# Mutating a minibinder against a putative tRNA methyltransferase

Oily side chains sit among acidic ones at this site on a putative tRNA (cytidine(34)-2'-O)-methyltransferase. The chemical problem for a helical minibinder is to cover the former without stranding the latter's charges.

Target sequence: MGLTVVLIEPKIPPNTGNIARLCAATDTSLHLIEPLGFSLDDDELSRAGLDYWDAVDLWVHPSWKEFREAISRERCLYFSAHGRRSYWEAPYRENSVLVFGNETDGLPLRIREKHPERVFRIPMRPAVRSLNLATAVAVVLYEAIRQLGWDLDEEARVWDQISRGKVKC

Starting binder: SEERRRQRRILQEQRARQIRMLKTYLKIIYALLEIAERTGGSPVFIRVAKRFRERFESRLAPAEVQQPKDAEEDRRNQ

Predicted starting complex, target first:
């Protein structure tokens, strides 16, 4: 079990590539909801994720409905500038699904209105209306990891032992 | 469509590579955990290696986002 990041209809290849790197670095599953604004073999997507693409647990779904029908409602946490509560207050769990909109349209209105109590925002000063998508995902994902108490340095040390076939006694 | 079929093929090839890698590492994880538990190895190693085992086993499961029970419950609530 682990965190999941969902991008609804992402449009900009470098953002998705950077998010894929982030997900690989944190053992987070990445789910993309079609239509995508780019092809999966896009040069800018490939370049951004070249060393990490096979390390990310990647899934692509034809629609939000198809994805949403497969998961528990309580797992989904939504992130939007229109959220009434801070992302600090989200009830992160080890199997949370962190849902983000796209660069052009943000989180779809129908989703924001259906689950208003599950929509959270990253607070920012009025001079800025939104963050870059990859930045928003990074901020939320690492807050979730912090609240869950996951020690990624500890995991890296153990993974080094596993990848070399050694056991620390 | 043609683009959709192409994207599915790309995903299938990536998945095949991932499955081979996951199976290779799982064999190593199983062996190292057996040794560590039998010989009283580091509690930190055992705990974290079990977490890797769970993650890799989950990624090898059939392609689905949710457990069938949870998916059934959510469908009724939509």

Structures and binding changes alike are computed, reflecting a model's assessment of each variant's interface rather than any measurement. Each trial mutates the binder and is compared with the reference, the best design so far.

## Trial 1: p.Arg51Ile, p.Phe56Leu, p.Gln78Glu

What follows from mutating two helix 2 residues and the C-terminus?

Result: The set is predicted to diminish binding greatly, leaving no reliable pose. In the reference, Arg51 pairs with target Glu155, Phe56 rests against target Trp159, and Gln78 meets target Glu69. A lost salt bridge, reduced aromatic contact or new repulsion could each contribute.

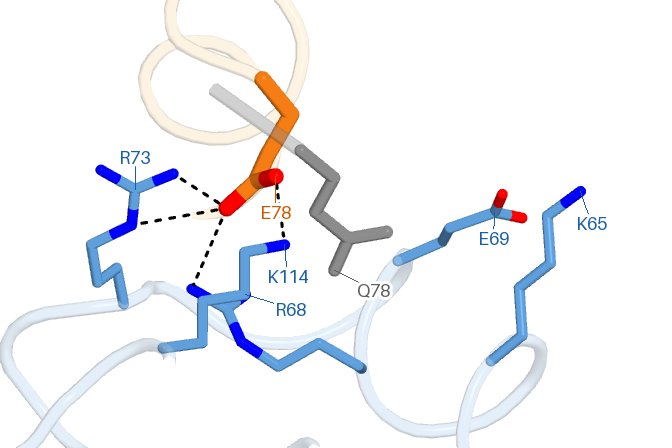
p.Gln78Glu near target Arg68 and Glu69, with the old side chain gray, the new orange and the target blue. Each close-up shows one of several predicted models, with close polar atoms joined by dashes; the description keeps to bonds found in a majority of the models.

## Trial 2: p.Gln7Gly, p.Phe52Ser, p.Val65Ser

How do three smaller residues fare?

Result: A large drop in binding is predicted. Phe52 in helix 2 covers target Glu155, Trp159 and Ile162, whereas serine makes no lasting contact. Gly7 only grazes target Leu40, and loop position 65 loses a marginal contact. Uncovered hydrophobic surface is a plausible cause.

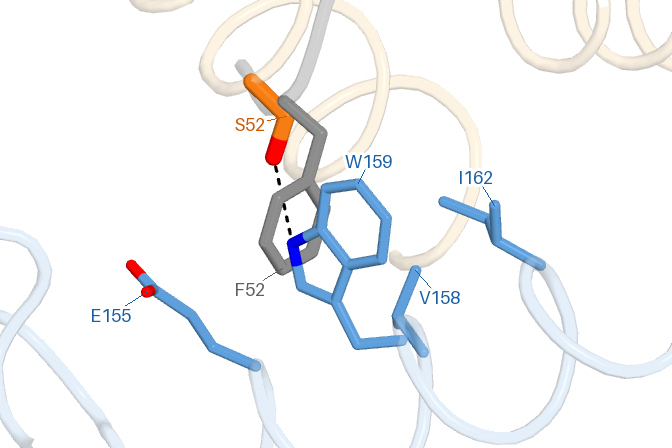
p.Phe52Ser with target Glu155, Trp159 and Ile162.

## Trial 3: p.Asp74His

What does replacing this helix 3 acid do?

Result: Predicted binding holds steady. Aspartate's salt bridge to target Arg68 and hydrogen bond to the target Arg73 backbone disappear, and histidine merely brushes target Glu69. Relief of repulsion from target Glu74 may compensate, or this region may matter little.

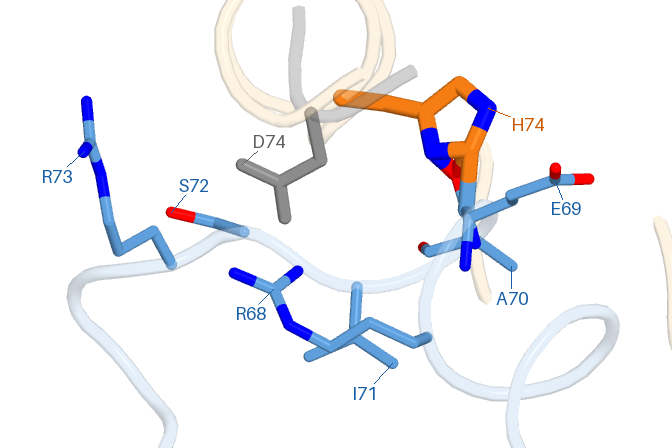
p.Asp74His with target Arg68, Glu69 and Arg73.

## Trial 4: p.Leu32Ile, p.Arg55Lys, p.Gln66Ala

How do two conservative swaps combine with a shortened loop residue?

Result: Together they are predicted to diminish binding. Ile32 keeps target Ile162 but releases Gly165 through Val167. Lys55 pairs with target Asp27 but loses Glu155, perhaps because an amine spans acids less readily than arginine's broad tip. Ala66 leaves target Ala70 and Ile71. No single culprit is isolated.

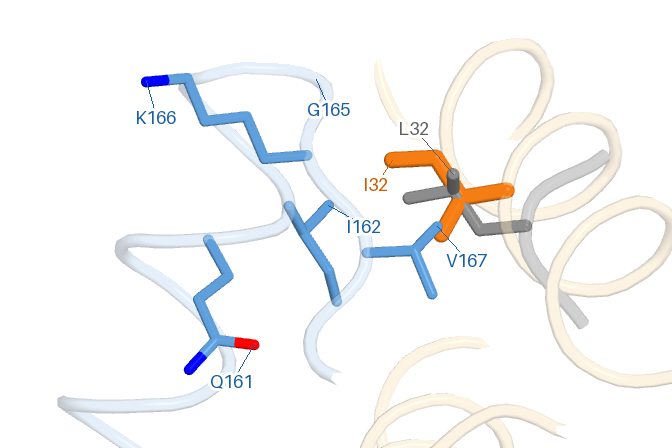
p.Leu32Ile with target Ile162, Gly165, Lys166 and Val167.

## Trial 5: p.Val65Glu

What happens when this loop position gains a charge?

Result: The model predicts essentially unchanged binding. Valine only skims target Ala70, and glutamate finds no stable partner, suggesting a peripheral position.

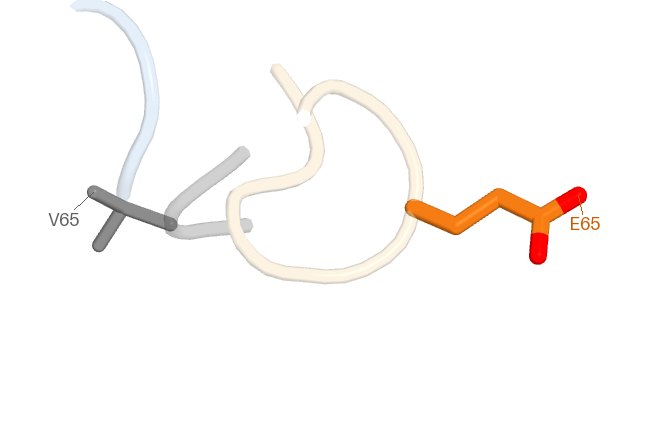
p.Val65Glu, with the old binder overlaid on the new pose and no target residue close enough to draw.

## Trial 6: p.Ile29Lys, p.Phe45His, p.Asp70Pro

What comes of two polar substitutions and a proline?

Result: These mutations are predicted to diminish binding sharply, and no dependable pose emerges. In the reference, Ile29 and Phe45 both contact target Ile162, a nonpolar partner poorly suited to polar replacements. Proline could also distort helix 3, where Asp70 touches target Ser72.

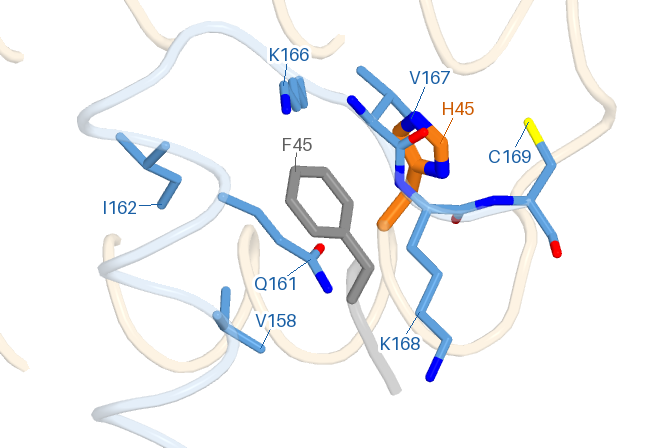
p.Phe45His, overlaid on the earlier pose, with target Val158, Gln161 and Ile162.

## Trial 7: p.Gln66Trp

How does a large aromatic ring fare in the loop?

Result: Binding is predicted to stay level. Tryptophan keeps glutamine's target partners, Ala70 and Ile71, and adds His31, Trp59, His61 and Phe67. The contacts do not explain why this brings no gain.

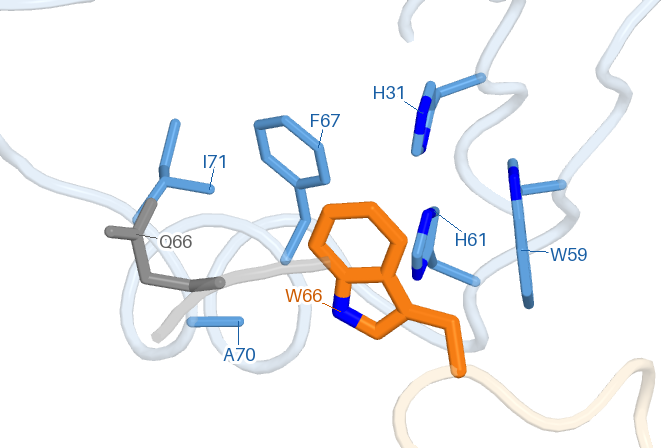
p.Gln66Trp with target His31, Trp59, His61 and Phe67, the old binder overlaid on the new pose.

## Trial 8: p.Ile29Asn, p.Asp70Glu, p.Asp74His

What if an amide in helix 1 accompanies two helix 3 mutations?

Result: The trio is predicted to diminish binding severely. Asn29 scarcely reaches target Ile162, while positions 70 and 74 disengage. Since p.Asp74His alone is neutral, lost hydrophobic contact at 29 is a reasonable suspect, consistent with trial 6. Both trials also alter Asp70, however.

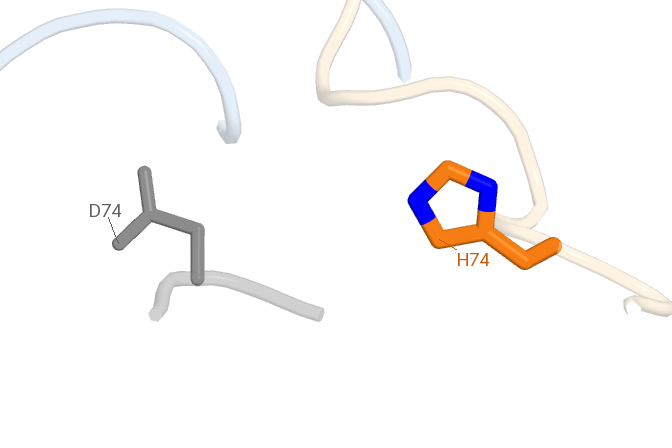
p.Asp74His, with the old binder overlaid on the new pose and no target residue within drawing range.

## Trial 9: p.Arg15Phe

What does exchanging charge for a ring in helix 1 do?

Result: No appreciable change in binding is predicted. Arginine lies against target Trp59, but phenylalanine makes no persistent contact. The pose shifts, losing polar links to target Glu34 and Ser39 while binder Arg47 gains a salt bridge to target Glu155, possibly an even trade.

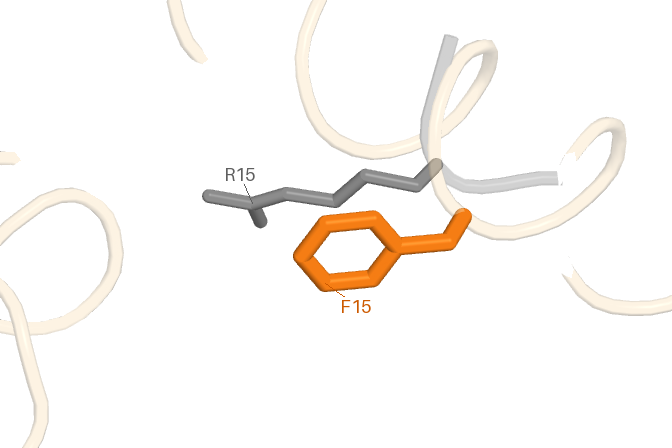
p.Arg15Phe, with the old binder overlaid on the new pose and no target residue near enough to show.

## Trial 10: p.Glu3Met, p.Gln7Asn, p.Gln14His

What follows from reworking the first turns of helix 1?

Result: The combination is predicted to boost binding and becomes the reference. Met3 trades a hydrogen bond to target Ser39 for packing against Phe38 and Ser39. Asn7 adds hydrogen bonds to target Ser39 and the Leu40 backbone. His14 keeps the bond to the target Trp53 backbone and adds one to Val56. The shorter amide may fit this target loop better, but credit is shared.

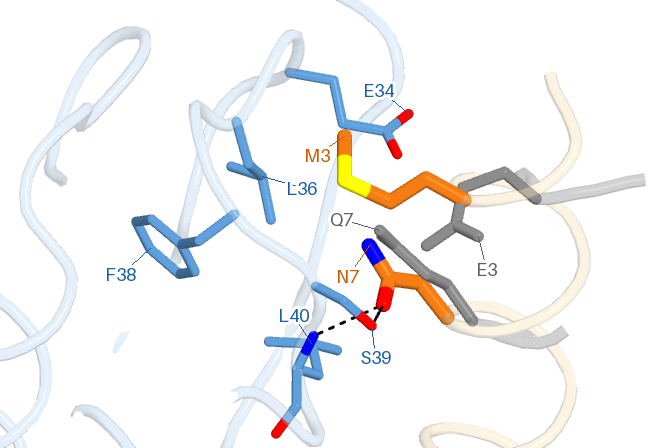
p.Gln7Asn and p.Glu3Met with target Phe38, Ser39 and Leu40.

## Trial 11: p.Asn7Gln, p.Phe45Thr, p.Arg59Leu

How does restoring glutamine combine with two helix 2 mutations?

Result: The variant is predicted to diminish binding. Gln7 hydrogen-bonds to target Glu34 instead of Ser39 and Leu40. Thr45 loses target Ile162 and only grazes Val158 and Gln161. Uncharged Leu59 forfeits salt bridges to target Asp27 and Asp57. Any of these losses could matter.

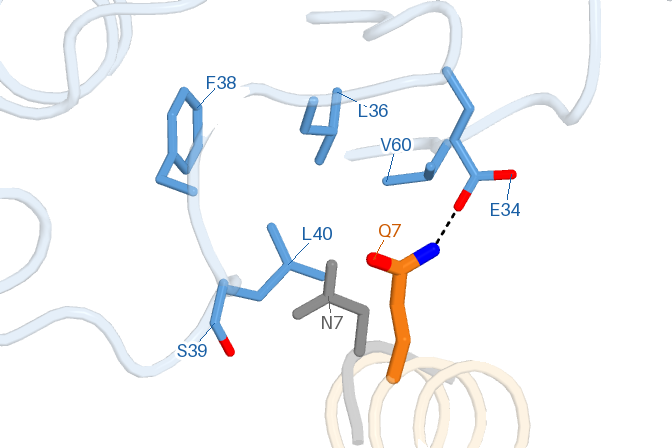
p.Asn7Gln with target Glu34, Ser39 and Leu40.

## Trial 12: p.Ala71Lys

What does a lysine in helix 3 do?

Result: Predicted binding is about the same. Alanine touches target Glu69, but lysine forms no lasting contact despite its complementary charge, perhaps staying in solvent.

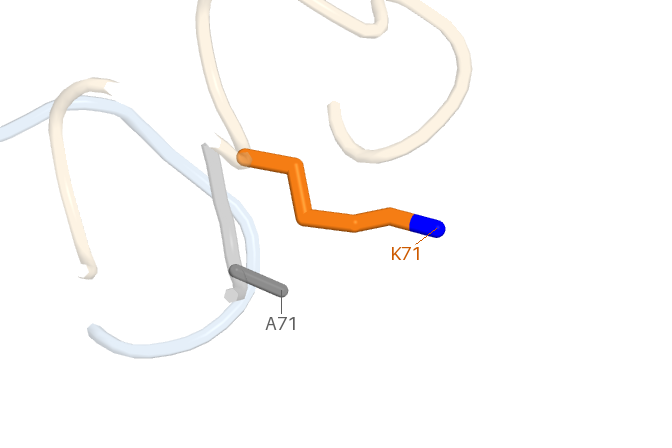
p.Ala71Lys, with the old binder overlaid on the new pose and no target residue close enough to appear.

## Trial 13: p.Leu32Glu, p.Val44Met, p.Ala71Ser

What happens with a mutation in each helix?

Result: The net effect on predicted binding is negligible. Glu32 retains little contact with target Ile162 and Ser71 leaves target Glu69, while the longer Met44 extends from target Glu154 to Val158. The effects may cancel, or each may be small.

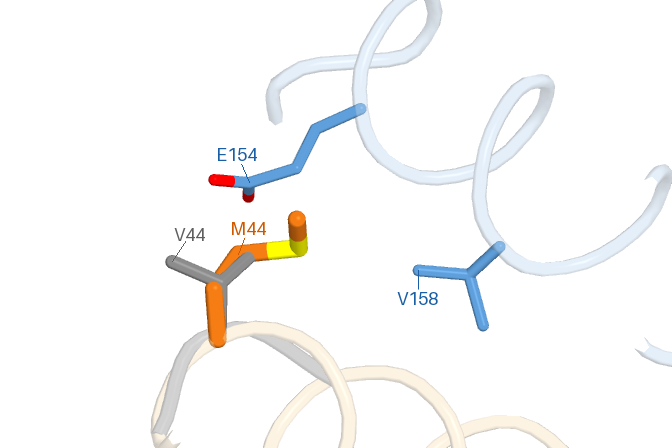
p.Val44Met with target Glu154 and Val158.

## Trial 14: p.Leu11Ile

What does moving a side chain's branch point in helix 1 do?

Result: This mutation is predicted to boost binding and joins the reference. Isoleucine keeps target Leu58 and Val60 but releases Leu40. Elsewhere, Asn7 hydrogen-bonds to the target Phe38 backbone, Tyr25 bonds to target Lys166, and Arg15 pairs with target Asp57. The new shape may seat the whole helix better.

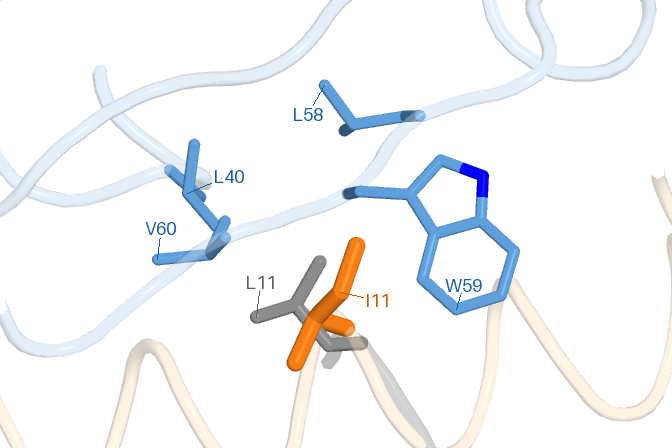
p.Leu11Ile with target Leu40, Leu58 and Val60.

## Trial 15: p.Arg59Lys

How does a different positive residue fare in helix 2?

Result: Lysine is predicted to diminish binding. It keeps the salt bridge to target Asp27 but loses the one to Asp57 and the hydrogen bond to the Asp27 backbone. Arginine's forked tip probably serves both acids at once, which neither lysine nor trial 11's leucine manages.

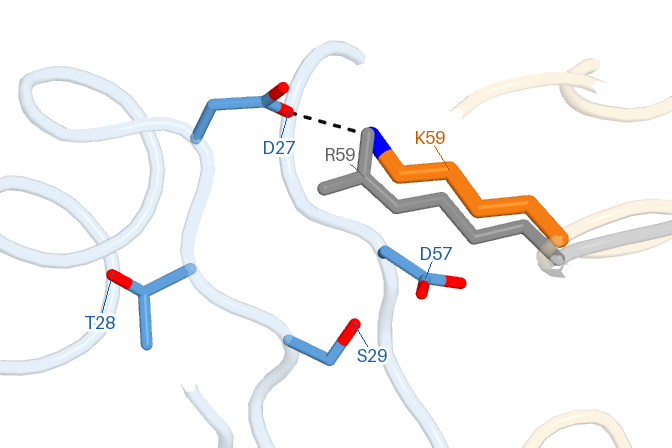
p.Arg59Lys with target Asp27 and Asp57.

## Trial 16: p.Gln18Phe, p.Arg20Glu, p.Ile28Leu

What comes of a ring, a charge reversal and an isomer swap in helix 1?

Result: Predicted binding is effectively unaltered. Phe18 settles against target Ala55 through Asp57, which glutamine only brushes. Leu28 keeps target Ile162 but releases Gly165 and Lys166, possibly offsetting that gain. Position 20 has no regular partner with either charge.

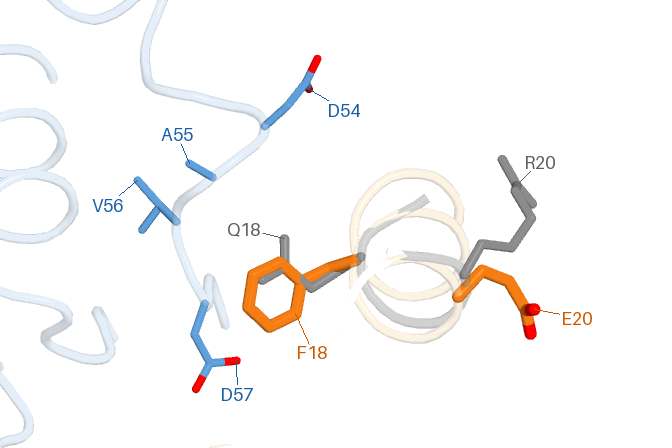
p.Gln18Phe and p.Arg20Glu with target Asp54, Ala55, Val56 and Asp57.

## What this target wants

The best design comes from trial 14 and carries p.Glu3Met, p.Gln7Asn, p.Leu11Ile and p.Gln14His. It is predicted to bind far better than the start, with a confidently modelled interface.

Final binder: SEMRRRNRRIIQEHRARQIRMLKTYLKIIYALLEIAERTGGSPVFIRVAKRFRERFESRLAPAEVQQPKDAEEDRRNQ

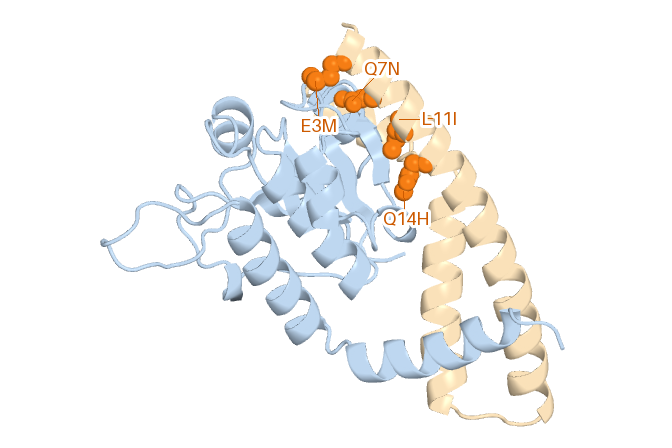
The final complex, with the target pale blue, the binder pale orange and side chains differing from the start as orange spheres.

In helix 1, the predictions favor isoleucine at 11 against target Leu58 and Val60. They also favor, as a set, Met3 and Asn7 along target Phe38 through Leu40, with His14 bonding to the target backbone.

Around target Val158, Trp159 and Ile162, they favor keeping hydrophobic Ile29, Phe45, Phe52 and Phe56, though the evidence comes from combined mutations. Target Asp27, Asp57 and Glu155 appear to want arginine, most clearly at binder position 59 and more tentatively at 51 and 55.

Single mutations at binder positions 15, 65, 66, 71 and 74 bring no predicted gain. The predictions argue against small or polar residues over the hydrophobic patch, and against lysine where arginine bridges neighboring acids.